Fitting a minibinder to a Yersinia DUF2732 domain-containing protein

The binding site on this DUF2732 domain-containing protein from Yersinia posed a problem of mixed chemistry. Its helices presented leucine, isoleucine and valine side chains, which favor burial, alongside polar and charged groups, which are costly to take out of water without a partner. A 78-residue minibinder had to accommodate both. Every structure and binding outcome described here was predicted by computation rather than measured.

The target sequence, which may be one domain of the protein, was: MRNNRTELNIAYSDRLNNMRMDERKNQAIITSVHLENLANVIVARSLNVKEAVQLLREESEKIQNQSHECANNGY

The starting binder was: SKALKKQIKAKKKEGKEAIANAEASLKDIGKEMKAKGEEPPSPSSPAKYVSVVVGALYVLMQVMFEIKQLKDLIAALN

This is the structural model for those sequences.
């Protein structure tokens, strides 16, 4: 077995790990922007308890429907 | 692959429980505010809601991200 092939596999593994770390950073950014927007809605609109519960339900359904929609496209 | 699909189902339950617990907490906060005569809307009231709503949705988004990771593993194995 060649030592050079082992070194190339390590570099390939590092590239895959960097891509996964980039995706996790993008997800964290999207998550914090979305949460910041929701916090602004609650404060700026002075939502009452019923409105806050409705907002929570609506946002949770959107998040779950995105997962369901991906499964449907999986054919 | 069976184990990964079972983990996905357990994660979905975890997300639904986080939402249900947040709804109960919001209702408890609302009852306390009504008893004190601090009925919304009021400038000080939304701060108590924000941490509960944001915290629950943060948990749900983390759960859904983990489900996506598990689904990607299943696709890579096929």
């Amino acid at each position: 077995m060649r030592n050079n092939r082992t070194e190339l596999n390590i570099a390939y593994s590092d590239r895959l790990n960097n891509m996964r770390m980039d995706e996790r950073k993008n997800q964290a950014i999207i998550t914090s922007v979305h949460l910041e927007n929701l916090a602004n809605v609650i404060v700026a609109r002075s939502l009452n308890v019923k409105e806050a519960v409705q907002l929570l339900r609506e946002e949770s359904e959107k998040i779950q429907n995105q997962s369901h929609e991906c499964a449907n496209n999986g054919y | 692959s069976k184990a990964l699909k079972k983990q996905i189902k357990a994660k979905k339950k975890e997300g639904k429980e986080a939402i249900a617990n947040a709804e109960a907490s919001l209702k408890d906060i609302g009852k306390e505010m009504k008893a004190k005569g601090e009925e919304p809307p009021s400038p000080s009231s939304p701060a108590k809601y924000v941490s509960v709503v944001v915290g629950a949705l943060y948990v749900l988004m983390q759960v859904m991200f983990e489900i996506k990771q598990l689904k990607d593993l299943i696709a890579a194995l096929n």

In the starting model, the binder's first helix laid I19, E23 and L26 against the target stretch from A52 to S60. A loop led into the second helix, which ran from P46, beside target I42 and V43, to F65, beside target Q27. Each variant was made from the best design so far and compared with it. Below, residues belong to the binder unless assigned to the target.

The likely effect of E23Y/P46V was much weaker predicted binding. E23 had rested against target V53 and formed a salt bridge with target R57, while P46 had covered target I42 and V43. The variant could not be placed reliably on the target. Losing the charge pair was a plausible cause, although the effects of the two substitutions could not be separated.

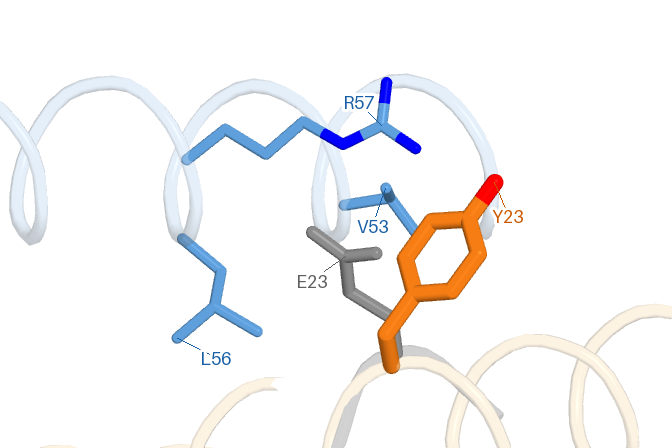
E23Y is shown with the variant laid onto the earlier design's pose, with the old side chain gray, the new one orange and target V53, L56 and R57 blue. Only one of the repeated predictions is pictured each time, with dashes for its possible hydrogen bonds; a bond that most other predictions lack is treated as absent in the text.

With A22L, the modelled complex seemed far more loosely bound. A22 had only grazed target L56, and leucine gave no dependable binding arrangement. An alanine near a hydrophobic residue does not necessarily mark an empty pocket, and this one may have had no room to grow.

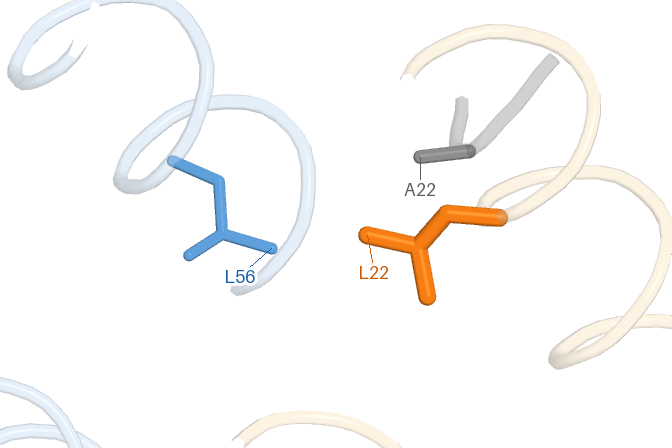
A22L is shown beside target L56.

With M61V, predicted binding came out much weaker than for the starting design. Methionine had reached target T31, H34, L35 and I63, whereas the variant's position was uncertain. Valine is shorter, branches next to the backbone and is less favorable in a helix, so it may have sacrificed both reach and helical stability.

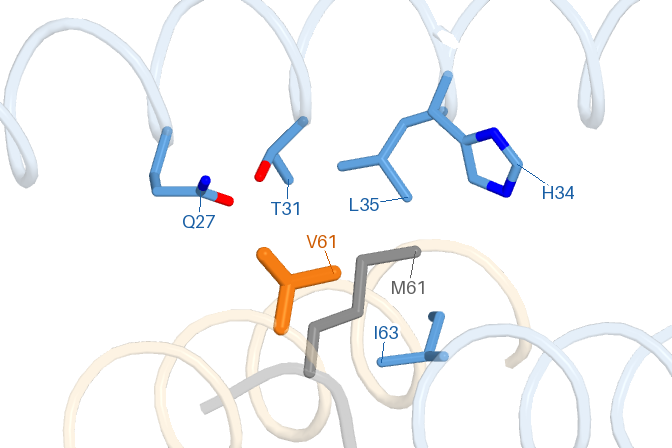
M61V is shown with target Q27, T31, H34, L35 and I63.

The effect of M61E/Q69E was stronger predicted binding, and this became the best design so far. E61 kept methionine's packing against target T31 and I63 and added hydrogen bonds to target Q27, T31 and H34. Q69 had scarcely reached target R20, but E69 formed a salt bridge with target R24. Elsewhere, Y49 gained a hydrogen bond to the backbone of target L47. Both carboxylates appeared to suit this polar end of the site, though neither could be credited alone.

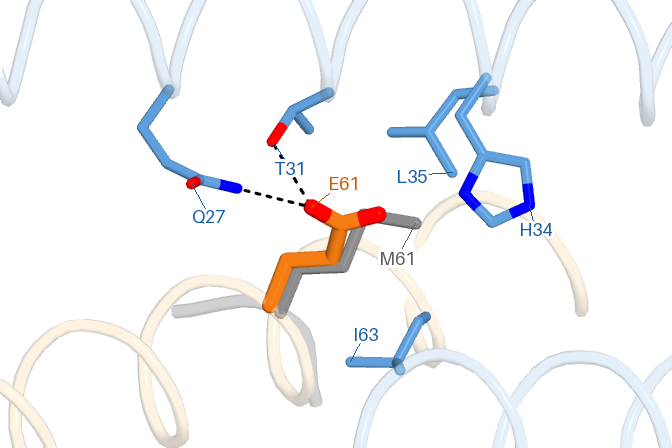
M61E is shown with target Q27, T31, H34, L35 and I63.

With V50N/E69M, the predicted complex seemed much more loosely bound. N50 lay against target A39 and I42, as valine had, but brought an amide to side chains that cannot form hydrogen bonds. M69 exchanged the salt bridge to target R24 for packing against target R20, and Y49 lost its bond to target L47. Either the poorly partnered amide or the missing charge could have been costly.

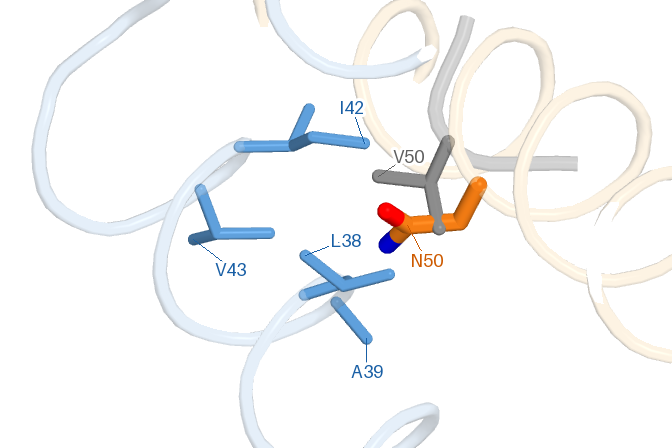
V50N is shown with target L38, A39, I42 and V43.

With E23G/E61Q, computed binding came out far weaker than for the best design so far, and no trustworthy complex emerged. Glycine removed the side chain that paired with target R57 and may have loosened the first helix. Glutamine kept the length of E61 but lacked its charge, which might have weakened the hydrogen bonds to target Q27, T31 and H34.

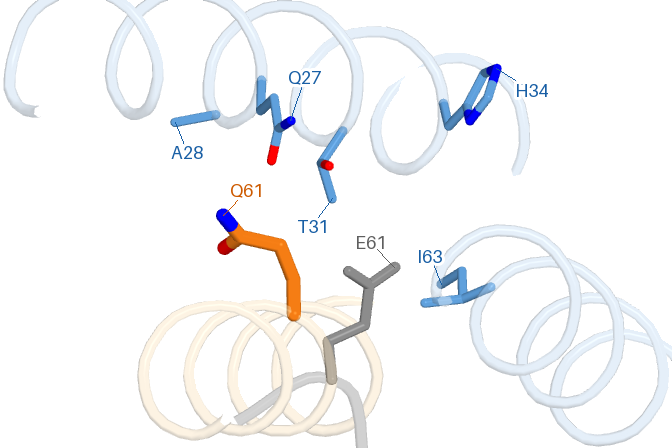
E61Q is shown with target Q27, A28, T31, H34 and I63.

P46F/M64T was expected to weaken binding greatly. P46 by then only brushed target V43, and phenylalanine made fuller contact with target I42 and V43. However, T64 kept target I63 while giving up methionine's contact with target Q64. Although M33 gained target V49, P40, L57 and L60 lost target N48, I63 and Q64, respectively. The gains around one end of the second helix apparently did not repay the losses elsewhere.

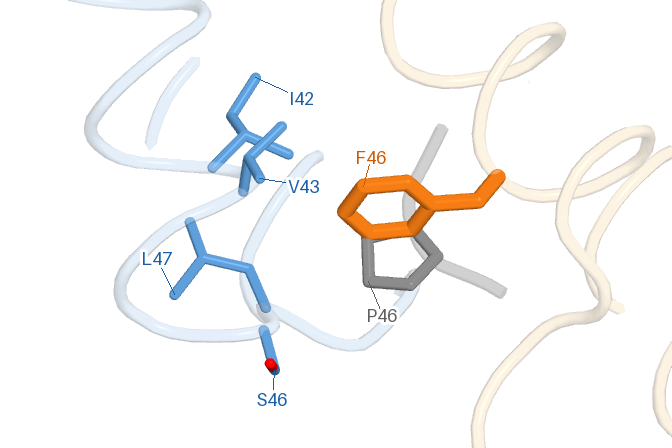
P46F is shown with target I42, V43, S46 and L47.

With P46L, the modelled complex seemed more tightly bound, and the substitution was carried forward with M61E/Q69E. Leucine settled against target S46 in place of proline's glancing contact with target V43. A22 and L26 both gained packing against target L56, while P40 lost target N48, V54 lost target A39, and Y49 lost its bond to target L47. Replacing the rigid proline may have let the binder seat itself better, but these mixed changes did not establish the cause.

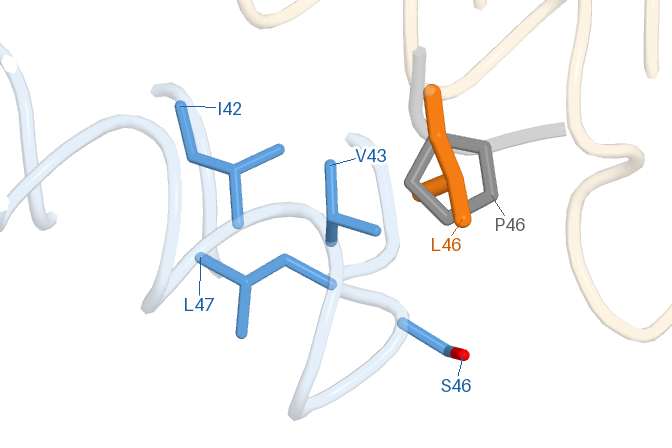
P46L is shown with target I42, V43, S46 and L47.

With G30A/E39G, predicted binding came out much weaker than for the best design so far, with no reliable placement. G30 had just skimmed target V49, and E39 in the loop had no lasting target contact. An added methyl group might have crowded the first helix, or glycine might have slackened the loop, but the contacts explained little.

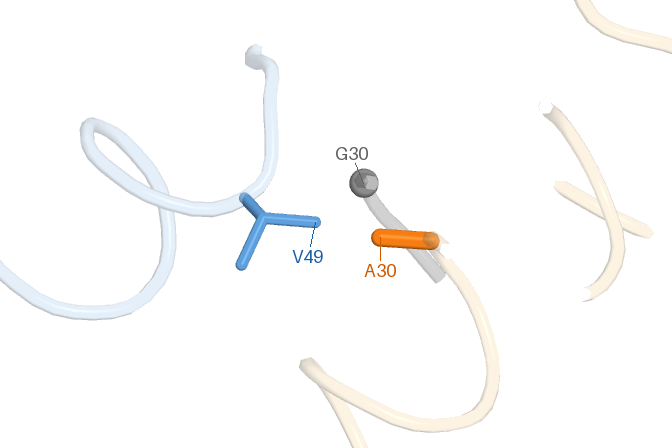
G30A is shown beside target V49.

The likely effect of L57F/M64Q was weaker modelled binding. Phenylalanine retained leucine's contacts with target L56, E59, S60 and I63 and also reached target H34 and L38. Methionine had lain against target I63, Q64 and S67, whereas glutamine kept the first and hydrogen-bonded to the last. V53 and E61 gained contacts too. The richer contact pattern did not explain the decline, which might have reflected strain around the ring or the cost of burying an amide.

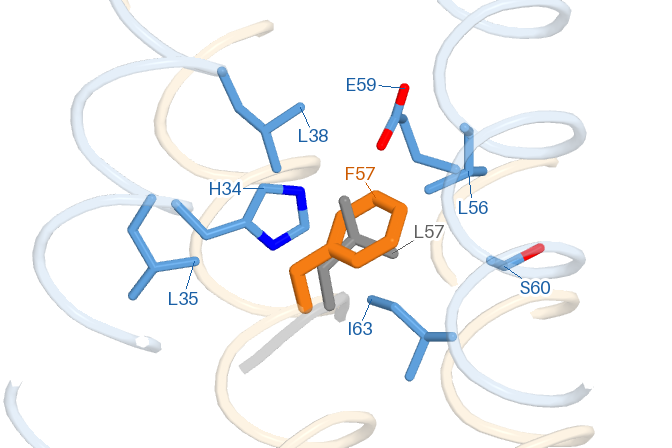
L57F is shown with target H34, L35, L38, L56, E59, S60 and I63.

With V50L/K71V, the computed complex seemed far more loosely bound, and its geometry was uncertain. V50 had fitted against target A39 and I42, while K71 had hardly met target A71. Leucine may have been too large for that fit, although trading lysine for valine could also have destabilized the helix.

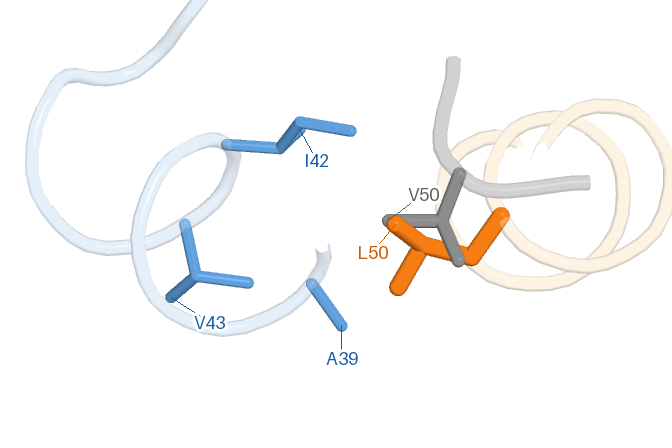
V50L is shown with target A39, I42 and V43.

With F65I, predicted binding came out far weaker than for the best design so far. The phenyl ring had lain across target E23, R24 and Q27, and without it the binder found no convincing position. These polar residues have nonpolar stems, which a broad ring could probably cover better than a shorter, branched isoleucine.

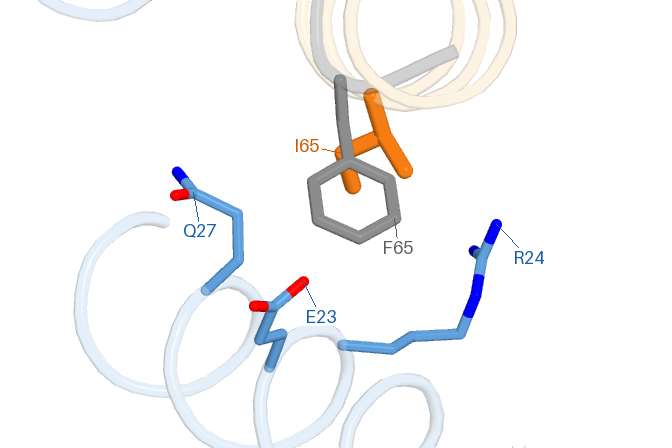
F65I, laid onto the earlier design's pose, is shown with target E23, R24 and Q27.

The effect of Y49N/E61S was much weaker computed binding, and no dependable arrangement was found. Y49 had touched target I42, N48, V49 and A52 and hydrogen-bonded to the backbone of target V49. E61 had bonded to target Q27 and H34. Both replacements could form hydrogen bonds, but they may have been too short to reach these partners, and they offered less nonpolar surface.

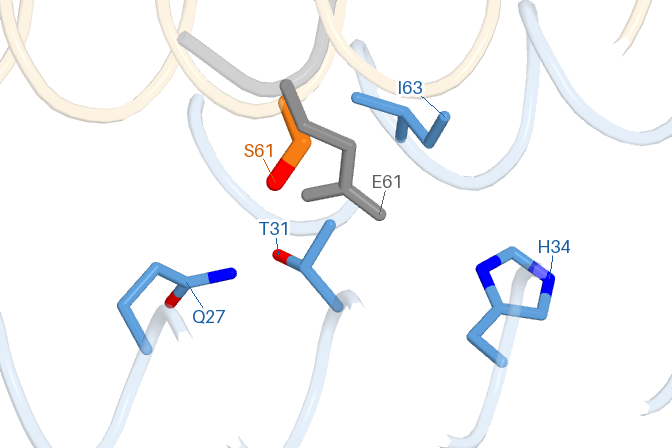
E61S, laid onto the earlier design's pose, is shown with target Q27, T31, H34 and I63.

With V63A, the modelled complex seemed about as tightly bound as before, and the substitution was not kept. Neither valine nor alanine made persistent contact with the target, although E61 gained a hydrogen bond to target T31. The position presumably tolerated trimming because it lay outside the interface.

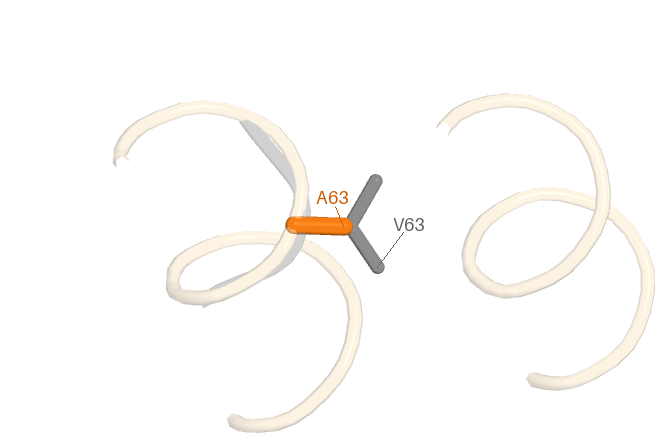
V63A is shown with no target residue close enough to be drawn.

With K34E/Y49I, predicted binding came out stronger than for the best design so far, and both substitutions were kept. Position 34 had no sustained target contact with either charge. I49 gave up tyrosine's backbone hydrogen bond and only lightly met target I42, L47, V49 and A52. P41 gained target N48 and V54 regained target A39, while A22 and L26 lost their packing against target L56. A smaller hydrophobic residue may have let its neighbors settle, but the charge reversal could also have helped, and the contacts gave no clear answer.

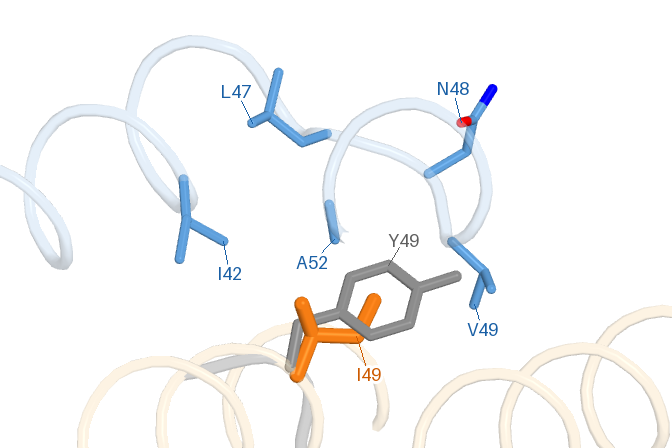
Y49I is shown with target I42, L47, N48, V49 and A52.

I19Q/A22F was expected to weaken binding sharply, and the binder could not be positioned with confidence. I19 had covered target L56 and S60, with A22 at the fringe of target L56. Glutamine made a hydrophobic contact residue polar, while phenylalanine added bulk where leucine had already fared badly. Either could have been responsible.

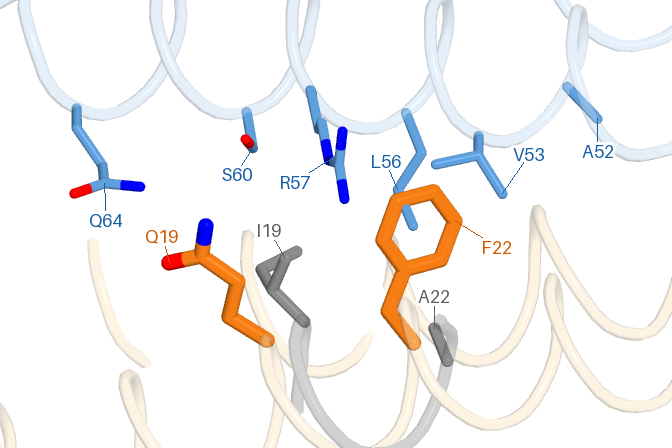
I19Q/A22F, laid onto the earlier design's pose, is shown with target A52, V53, L56, R57, S60 and Q64.

With L46M/A56Q, the predicted complex seemed much more loosely bound. Methionine kept leucine's contact with target S46 and added target I42 and V43. Q56 pressed against target L56, which alanine had only grazed. Meanwhile, I19 lost target L56, and P41 lost target S46 and N48. The longer side chains may have made their contacts by displacing the first helix and the loop.

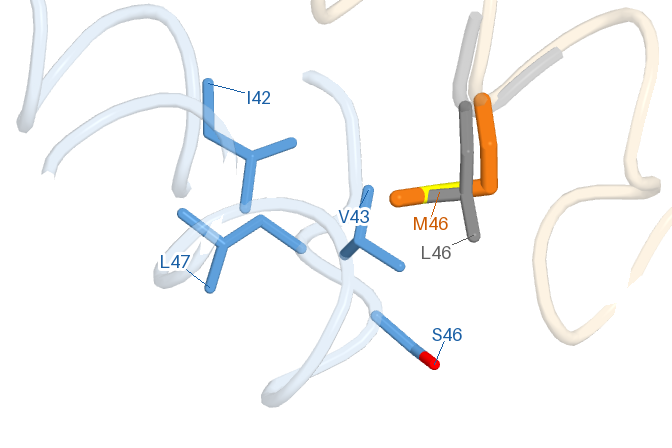
L46M is shown with target I42, V43, S46 and L47.

The best design overall carried K34E/P46L/Y49I/M61E/Q69E. It was predicted to bind far better than the starting design, through a confidently modelled interface.

Its sequence was: SKALKKQIKAKKKEGKEAIANAEASLKDIGKEMEAKGEEPPSPSSLAKIVSVVVGALYVLEQVMFEIKELKDLIAALN

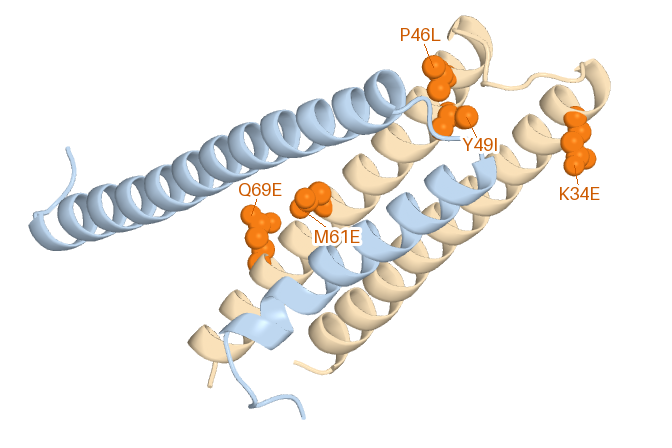
The whole final complex is shown with the target pale blue, the binder pale orange and the side chains that differ from the start as orange spheres.

The predictions favored a largely hydrophobic binding face. V50, V53, V54 and Y58 covered the patch formed by target L35, A39 and I42, while I19, L26, L57, L60 and M64 followed the target helix from A52 to Q64. Near the target loop, leucine was preferred to proline at binder position 46, and isoleucine served at 49 in the company of E34. At the polar end, the favored combination was an aromatic ring at 65 with glutamates at 61 and 69. E61 lay against target T31 and I63, although its earlier hydrogen bonds were not evident in the final model. E69 and E23 formed salt bridges with target R24 and R57, respectively.

The clearest things to avoid, according to the predictions, were leucine's bulk at binder position 22 and shorter, branched side chains at 61 and 65. Paired substitutions argued less directly against removing either salt bridge, enlarging 50, 56 or 57, or placing polar groups at 19, 49, 50 or 64. Several variants gained local contacts yet fared worse, so the models appeared to favor side chains that fitted without disturbing the rest of the interface.